Interviewer: The target is a GIY-YIG domain-containing protein from Vibrionaceae: MLDKTANQCDWFVYLIRTKDAALYCGVTTDVDRRFNEHQENGTKTAKYLRGKQPLILAWYKRVGDKRLAMRLEYRIKRLKKTQKERLCCDEKYWLVFLSTTD

The starting minibinder is: QNIIMTDAEVEELIRELSEEFGVSYEELMGMYKAMKKDGISASVIGQTFLNHVKFLVRNQAAKFRRFLRRFLRRLRRRRQ

Computed backbone of the complex, before any changes:
């Protein structure tokens, strides 16, 4: 099977942990670029994250499809803190969560 | 994969990640303390730091895999 996705932009969903241990959810096609933008604390940094550096990238997943990424972001943002924490460390929880997202 | 660690083992991990990969000891230690205050277990904290550094040094994947193998082997031996 040839890898035909070499030039395709896949979407990722991610969780960033702030210096105060809070978790922020976002989506992007380029996790490295987006994390660096957030860490720089500049005009490209999400409003919620400004002034909360240093940040760490706690978790991210390749989800491919933009629509799916946006639906996952919406659902994850509505999770309780403990559920977001569980996504970061429990692969089965993530897989069930993904499978139940249209 | 859930990796089980004590607080002492997480602190050891922070030192070694800083030494091997040049990540900031001070920043990771500060985050560790904040996460502990927030009630997050040592094992979750350690796994978070491993995931973060794996991402940061993904252009050095072989080096990170060797580091992780060595670190996990040491933890496993202590539990015997």
């Amino acid at each position: 099977m040839l890898d035909k996705t070499a030039n395709q932009c896949d979407w990722f969903v991610y969780l960033i942990r702030t210096k105060d241990a809070a978790l922020y959810c976002g989506v992007t096609t380029d996790v490295d670029r987006r994390f660096n933008e957030h860490q720089e604390n500049g005009t490209k940094t999400a409003k919620y994250l400004r002034g909360k550096q240093p940040l760490i990238l706690a978790w991210y997943k390749r989800v491919g499809d933009k629509r799916l990424a946006m639906r996952l972001e919406y659902r994850i943002k509505r999770l309780k803190k403990t559920q977001k924490e569980r996504l970061c460390c429990d692969e089965k929880y993530w897989l069930v969560f993904l499978s139940t997202t249209d | 994969q859930n990796i089980i660690m004590t607080d002492a083992e997480v602190e050891e991990l922070i030192r070694e990640l800083s030494e091997e990969f040049g990540v900031s000891y001070e920043e990771l230690m500060g985050m560790y303390k904040a996460m502990k205050k927030d009630g997050i277990s040592a094992s979750v904290i350690g796994q978070t730091f491993l995931n973060h550094v794996k991402f940061l040094v993904r252009n050095q994947a072989a080096k990170f895999r060797r580091f992780l193998r060595r670190f996990l082997r040491r933890l496993r031996r202590r539990r015997q």

Designer: All structures and binding effects here are computed predictions, with no experimental measurements behind them.

Interviewer: Would glutamate in place of the binder's Asp38 help or hurt the interaction?

Designer: It is predicted to help. Asp38, in the second helix, touches the target's Ala21 and forms a salt bridge with Lys81, but lies near the negative Glu85. The longer glutamate keeps the bridge while leaving Ala21 and Glu85, which probably eases repulsion. This becomes the best design so far.

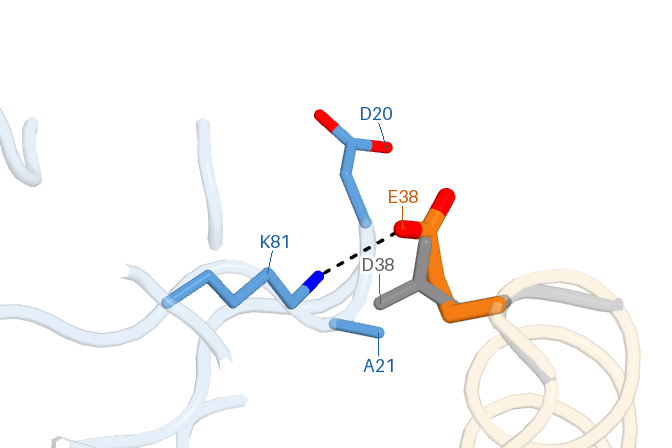
Glutamate in place of Asp38 near the target's Asp20, Ala21 and Lys81, with the old side chain gray, the new one orange and target residues blue. The close-ups each come from a single predicted structure, whose polar contacts are dashed; only those that persist from model to model count as bonds in the text.

Interviewer: How does lysine in place of the binder's Glu38 compare with the best design so far?

Designer: Its predicted affinity falls short. Lysine touches the target's Ala21, but trades the salt bridge for a positive charge beside Lys81, a plausible cost in this setting. Elsewhere, the binder's Met35 gains the target's Ala21, and its Val44 loses the target's Cys89. Glutamate stays.

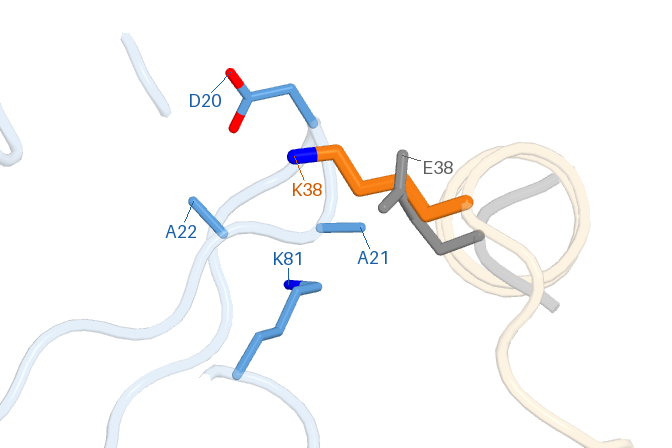
Lysine in place of Glu38, with the target's Asp20, Ala21, Ala22 and Lys81.

Interviewer: Take phenylalanine in place of the binder's Met31, glycine in place of Ala34 and lysine in place of Phe49. Which binds more strongly, this variant or the best design so far?

Designer: The best design so far, by a wide predicted margin. The variant has no reliable placement on the target. Previously, Met31 lies against the target's Arg17, Thr18, Lys19 and Ile56, Ala34 grazes the loop around Asp20, and Phe49 rests on Ile56. Glycine can loosen a helix, and lysine brings charge to a nonpolar contact, but these effects cannot be separated.

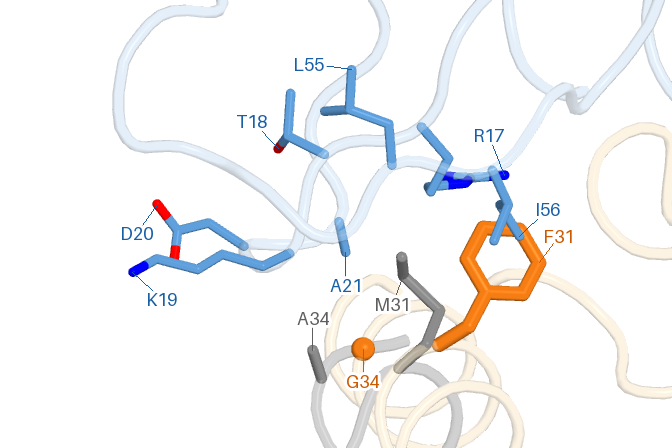
Phenylalanine in place of Met31 and glycine in place of Ala34, overlaid on the earlier design's pose, with the target's Arg17 through Ala21, Leu55 and Ile56.

Interviewer: What would you expect from leucine in place of the binder's Met35, tyrosine in place of Phe49 and leucine in place of Arg58?

Designer: Expect much weaker binding, with no dependable model of the complex. The original residues meet the target's Arg17, Ile56 and Asp32, respectively, the last through a salt bridge. Leucine cannot form that bridge, and tyrosine adds a hydroxyl to a nonpolar contact, but no single edit can be blamed. None is kept.

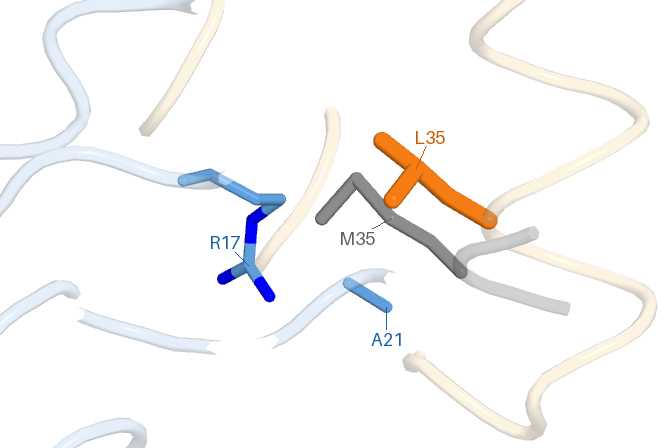
Leucine in place of Met35, with the target's Arg17 and Ala21.

Interviewer: Is binding impaired by phenylalanine in place of the binder's Met31 alone?

Designer: Not at all; it is predicted to improve. The ring keeps methionine's contacts with the target's Arg17, Thr18, Lys19 and Ile56 and extends to Pro54 and Leu55. A broad, flat side chain seems to cover this patch better, so the edit is carried forward. The earlier loss therefore probably involves the binder's Gly34, Lys49 or both.

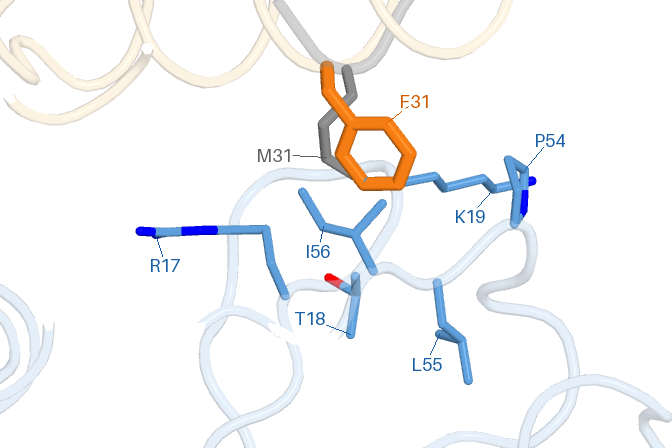
Phenylalanine in place of Met31, with the target's Arg17, Thr18, Lys19, Pro54, Leu55 and Ile56.

Interviewer: Would serine in place of the binder's Ala62 help or hurt?

Designer: Neither, really, in the prediction. The position lies in the fourth helix, and neither side chain has lasting contact with the target, so the added hydroxyl has no partner there. Alanine stays.

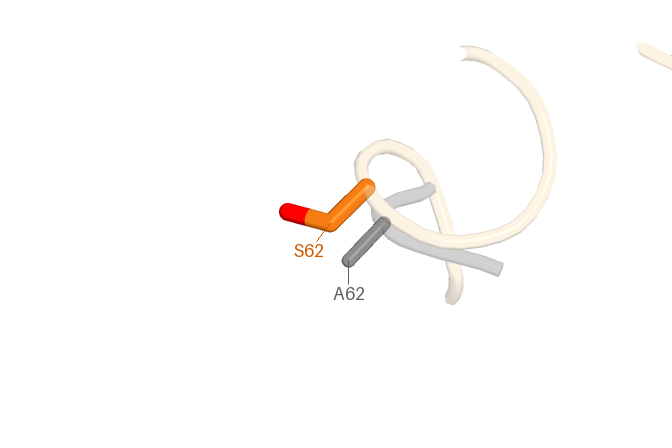
Serine in place of Ala62, with no target residue close enough to draw.

Interviewer: How does the binder fare with valine in place of Gln1, aspartate in place of Asn2 and arginine in place of Phe49?

Designer: It falls far short in predicted affinity and finds no convincing position on the target. Gln1 and Asn2 only brush the target's Cys89, whereas Phe49, in the third helix, rests on Ile56. Suspicion falls on arginine, since every variant so far with a more polar residue there fares badly, though always alongside other edits.

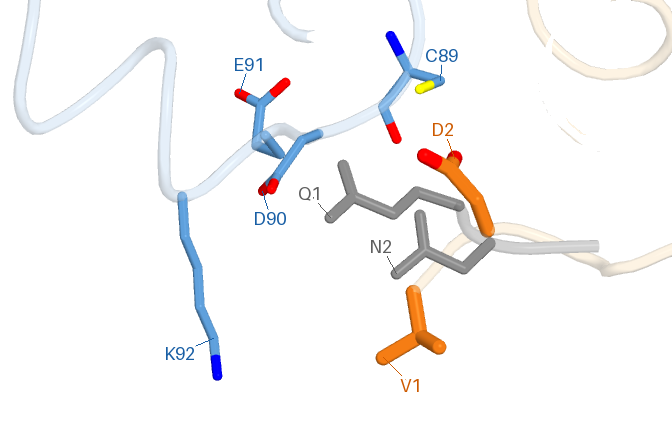
Valine in place of Gln1 and aspartate in place of Asn2, overlaid on the earlier design's pose, with the target's Cys89, Asp90, Glu91 and Lys92.

Interviewer: Rank glutamate in place of the binder's Asn2 against the best design so far.

Designer: They look equivalent in predicted binding. Either residue only skims the target's Cys89, so this end of the chain appears to tolerate a negative charge. The binder's Glu38 also picks up the target's Ala21, without evident benefit. Asparagine stays.

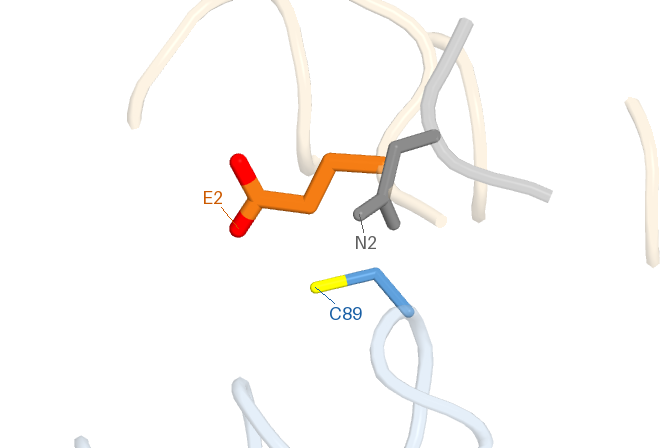
Glutamate in place of Asn2, with the target's Cys89.

Interviewer: What would you expect from valine in place of the binder's Ile4, valine in place of Glu27 and histidine in place of Phe31?

Designer: Expect stronger binding, probably. Position 4 has no persistent target contact either way. Val27 meets the target's Pro54 as glutamate did, but offers a nonpolar surface to that ring. His31 keeps the target's Arg17, Thr18, Leu55 and Ile56, gives up Lys19, and now hydrogen bonds to the backbone of Pro54. The binder's Glu38 also gains the target's Ala21. The new bond and the valine are both plausible contributors, but neither is isolated. All three edits enter the best design so far.

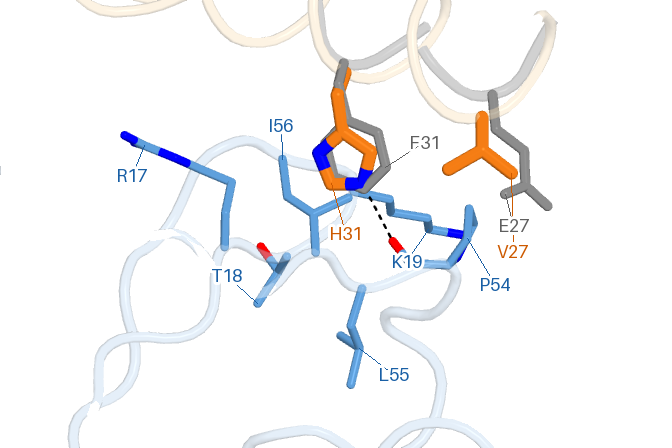
Histidine in place of Phe31 and valine in place of Glu27, with the target's Arg17, Thr18, Lys19, Pro54, Leu55 and Ile56.

Interviewer: Is binding impaired by lysine in place of the binder's Glu19, alanine in place of Glu38 and leucine in place of Phe55?

Designer: Yes, it is predicted to weaken. Position 19, in the first helix, stays clear of the target. Alanine loses the salt bridge to the target's Lys81 and hardly reaches Ala21. Phe55 spans the target's Val31, Asp32, Phe35, Leu57 and Tyr60, while leucine retains only Leu57 and Tyr60. Either loss could matter, and the edits are dropped.

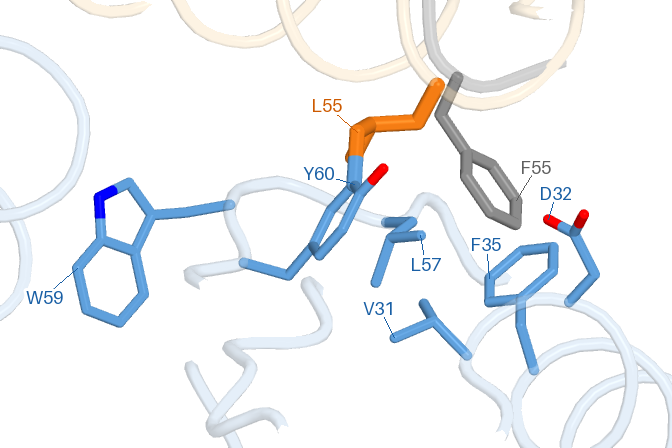
Leucine in place of Phe55, with the target's Val31, Asp32, Phe35, Leu57, Trp59 and Tyr60.

Interviewer: Would glutamate in place of the binder's Val44 help or hurt?

Designer: Neither, according to the prediction. Valine, in the third helix, is only just within reach of the target's Glu85 and Cys89. The longer glutamate settles against Cys89, but this peripheral contact seems to add little. Valine stays.

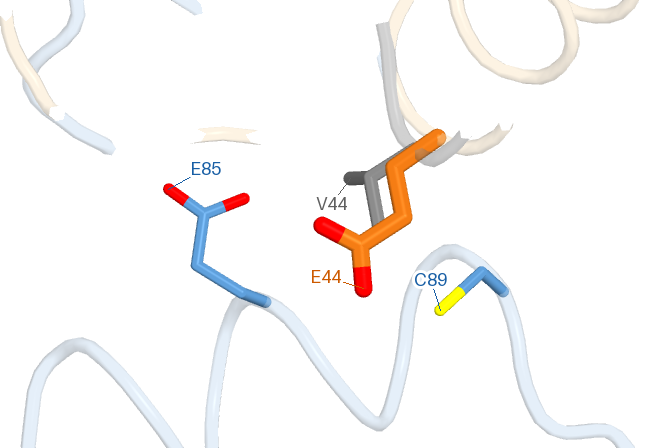
Glutamate in place of Val44, with the target's Glu85 and Cys89.

Interviewer: How does the binder compare with leucine in place of Met35, glutamate in place of Gln47 and tyrosine in place of Phe55?

Designer: Its predicted affinity falls far below the best design so far. Leu35 keeps the target's Arg17 and adds Ala21, while Glu47 largely withdraws from Cys89, which glutamine touched. Tyr55 hydrogen bonds to both the side chain and backbone of the target's Asp32 but loses Phe35. The binder's Ala34 also loses the target's Asp20. The new bonds evidently do not rescue the variant, though which edit does the damage is unresolved.

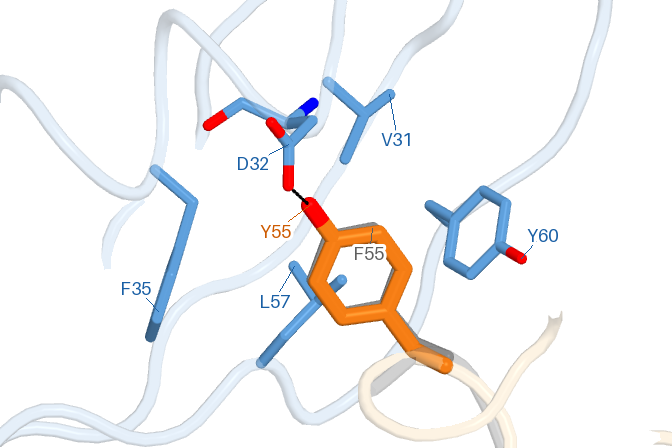
Tyrosine in place of Phe55, with the target's Val31, Asp32, Phe35, Leu57 and Tyr60.

Interviewer: Which binds more strongly, the best design so far or aspartate in place of its Asn51?

Designer: Neither; the predictions are about level. Asparagine hydrogen bonds to the target's backbone at Ala58 and Cys88, and aspartate, lacking an amide donor, holds no stable contact. Meanwhile, the binder's Val44 replaces its Gln47 against the target's Cys89. The contacts do not explain why losing those bonds costs so little. Asparagine stays.

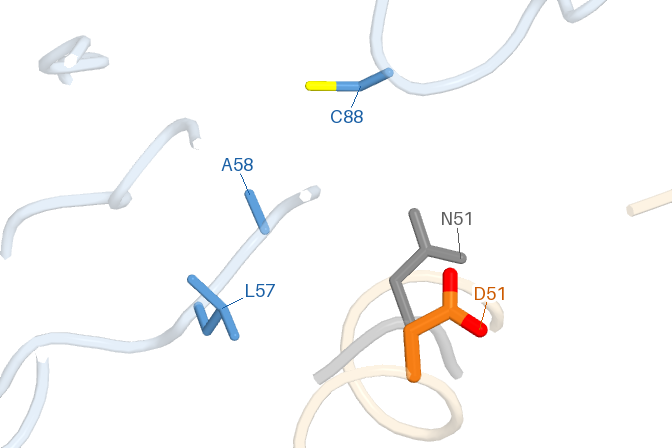
Aspartate in place of Asn51, with the target's Leu57, Ala58 and Cys88.

Interviewer: What would you expect from lysine in place of the binder's Glu38 in the current design?

Designer: Expect roughly unchanged binding this time. Lysine again exchanges the salt bridge for a like charge near the target's Lys81, but now hydrogen bonds to the backbone of Asp20, which may compensate. The binder's Gln47 loses the target's Cys89. The bridge's value thus appears to depend on the surrounding design. Glutamate stays.

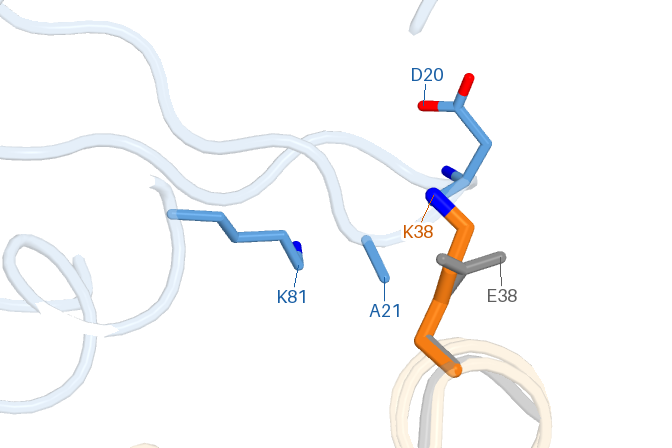
Lysine in place of Glu38, with the target's Asp20, Ala21 and Lys81.

Interviewer: Is binding impaired by leucine in place of the binder's Phe49?

Designer: No, it is predicted to be preserved. Leucine only grazes the target's Ile56, where phenylalanine sat snugly, and the binder's Gln47 slips off the target's Cys89. Given the variants carrying lysine, tyrosine or arginine here, nonpolar character may matter more than the ring. Phenylalanine stays.

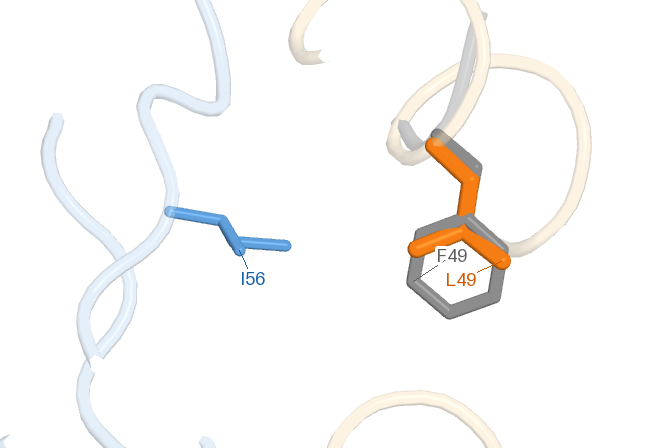
Leucine in place of Phe49, with the target's Ile56.

Interviewer: Would proline in place of the binder's Arg58 help or hurt?

Designer: Neither, as modelled. This loop position loses its packing and salt bridge with the target's Asp32, and the binder's Val44 takes over from its Gln47 at the target's Cys89. The bridge appears dispensable, perhaps because water competes for it, so its loss is unlikely to explain the earlier Leu58 variant by itself. Arginine stays.

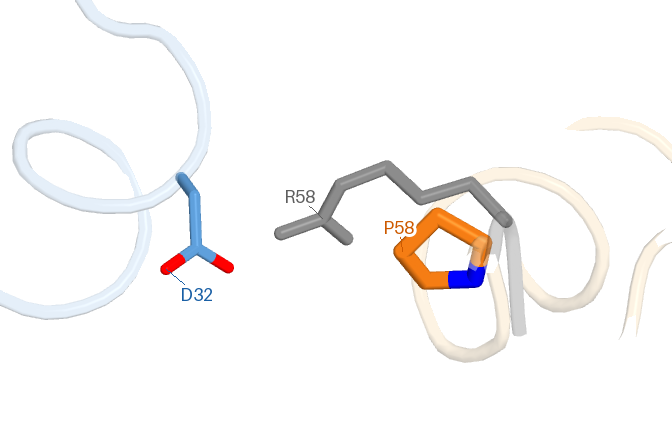
Proline in place of Arg58, with the target's Asp32.

Interviewer: How does leucine in place of the binder's His52 compare with the best design so far?

Designer: It falls far short in predicted affinity. Histidine, in the third helix, lies against the target's Phe35 and Ile56 and hydrogen bonds to the backbone of Leu57. Leucine touches Ile56 and Leu57 but loses both Phe35 and the bond. The binder's His31, Gln47 and Thr48 also lose the target's Arg17, Cys89 and Ala58, respectively, although its Val44 gains Cys89. Histidine's polar ring seems to anchor the wider interface, and it stays.

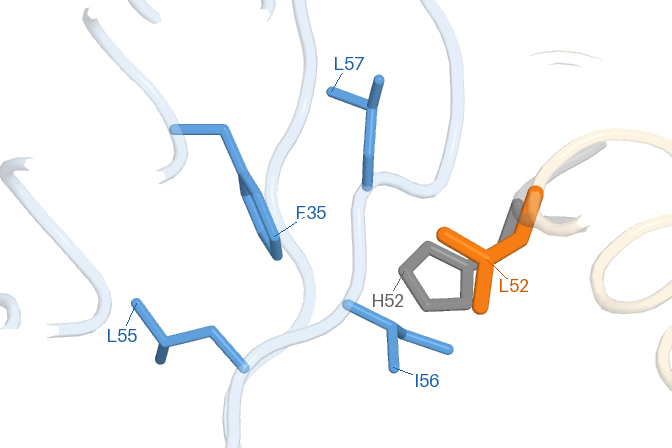
Leucine in place of His52, with the target's Phe35, Leu55, Ile56 and Leu57.

Interviewer: Which design is best overall?

Designer: The one carrying Val4, Val27, His31 and Glu38. It is predicted to bind far better than the start, with a confidently modelled interface. Its sequence is: QNIVMTDAEVEELIRELSEEFGVSYEVLMGHYKAMKKEGISASVIGQTFLNHVKFLVRNQAAKFRRFLRRFLRRLRRRRQ

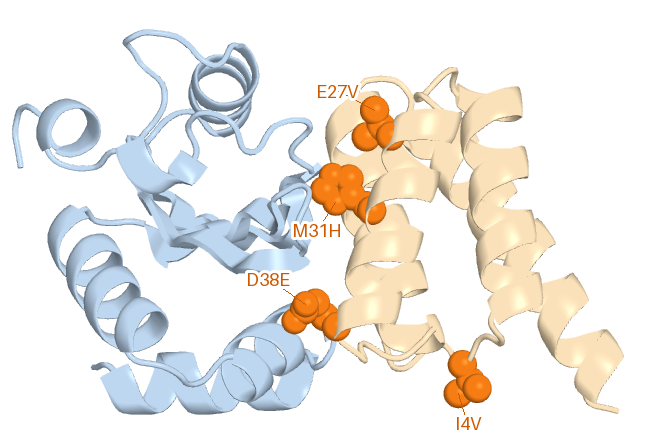
The final complex, with the target pale blue, the binder pale orange and side chains that differ from the start as orange spheres.

Interviewer: What does this target want from a binder?

Designer: The predictions favor covering the target's Ile56 and its neighbors with the binder's second and third helices. They most clearly favor histidine at binder position 52, bonding to the target's Leu57 backbone. At binder position 31 they favor a ring: phenylalanine improves on methionine, and histidine, accompanied by Val27 and Val4, does better still. Glutamate suits binder position 38, opposite the target's Lys81, although lysine is tolerated in one setting.

More tentatively, since the losses come from combined edits, they favor keeping the binder's Phe55 across the target's Phe35 and Tyr60, its Met35 on the target's Arg17, its Ala34, and a nonpolar residue at position 49. Binder positions 2, 44, 51, 58 and 62 each tolerate the single edit tried alone there. The predictions argue against leucine at 52, cast doubt on charged or polar residues at 49, and warn against assuming that every added hydrogen bond or salt bridge strengthens binding.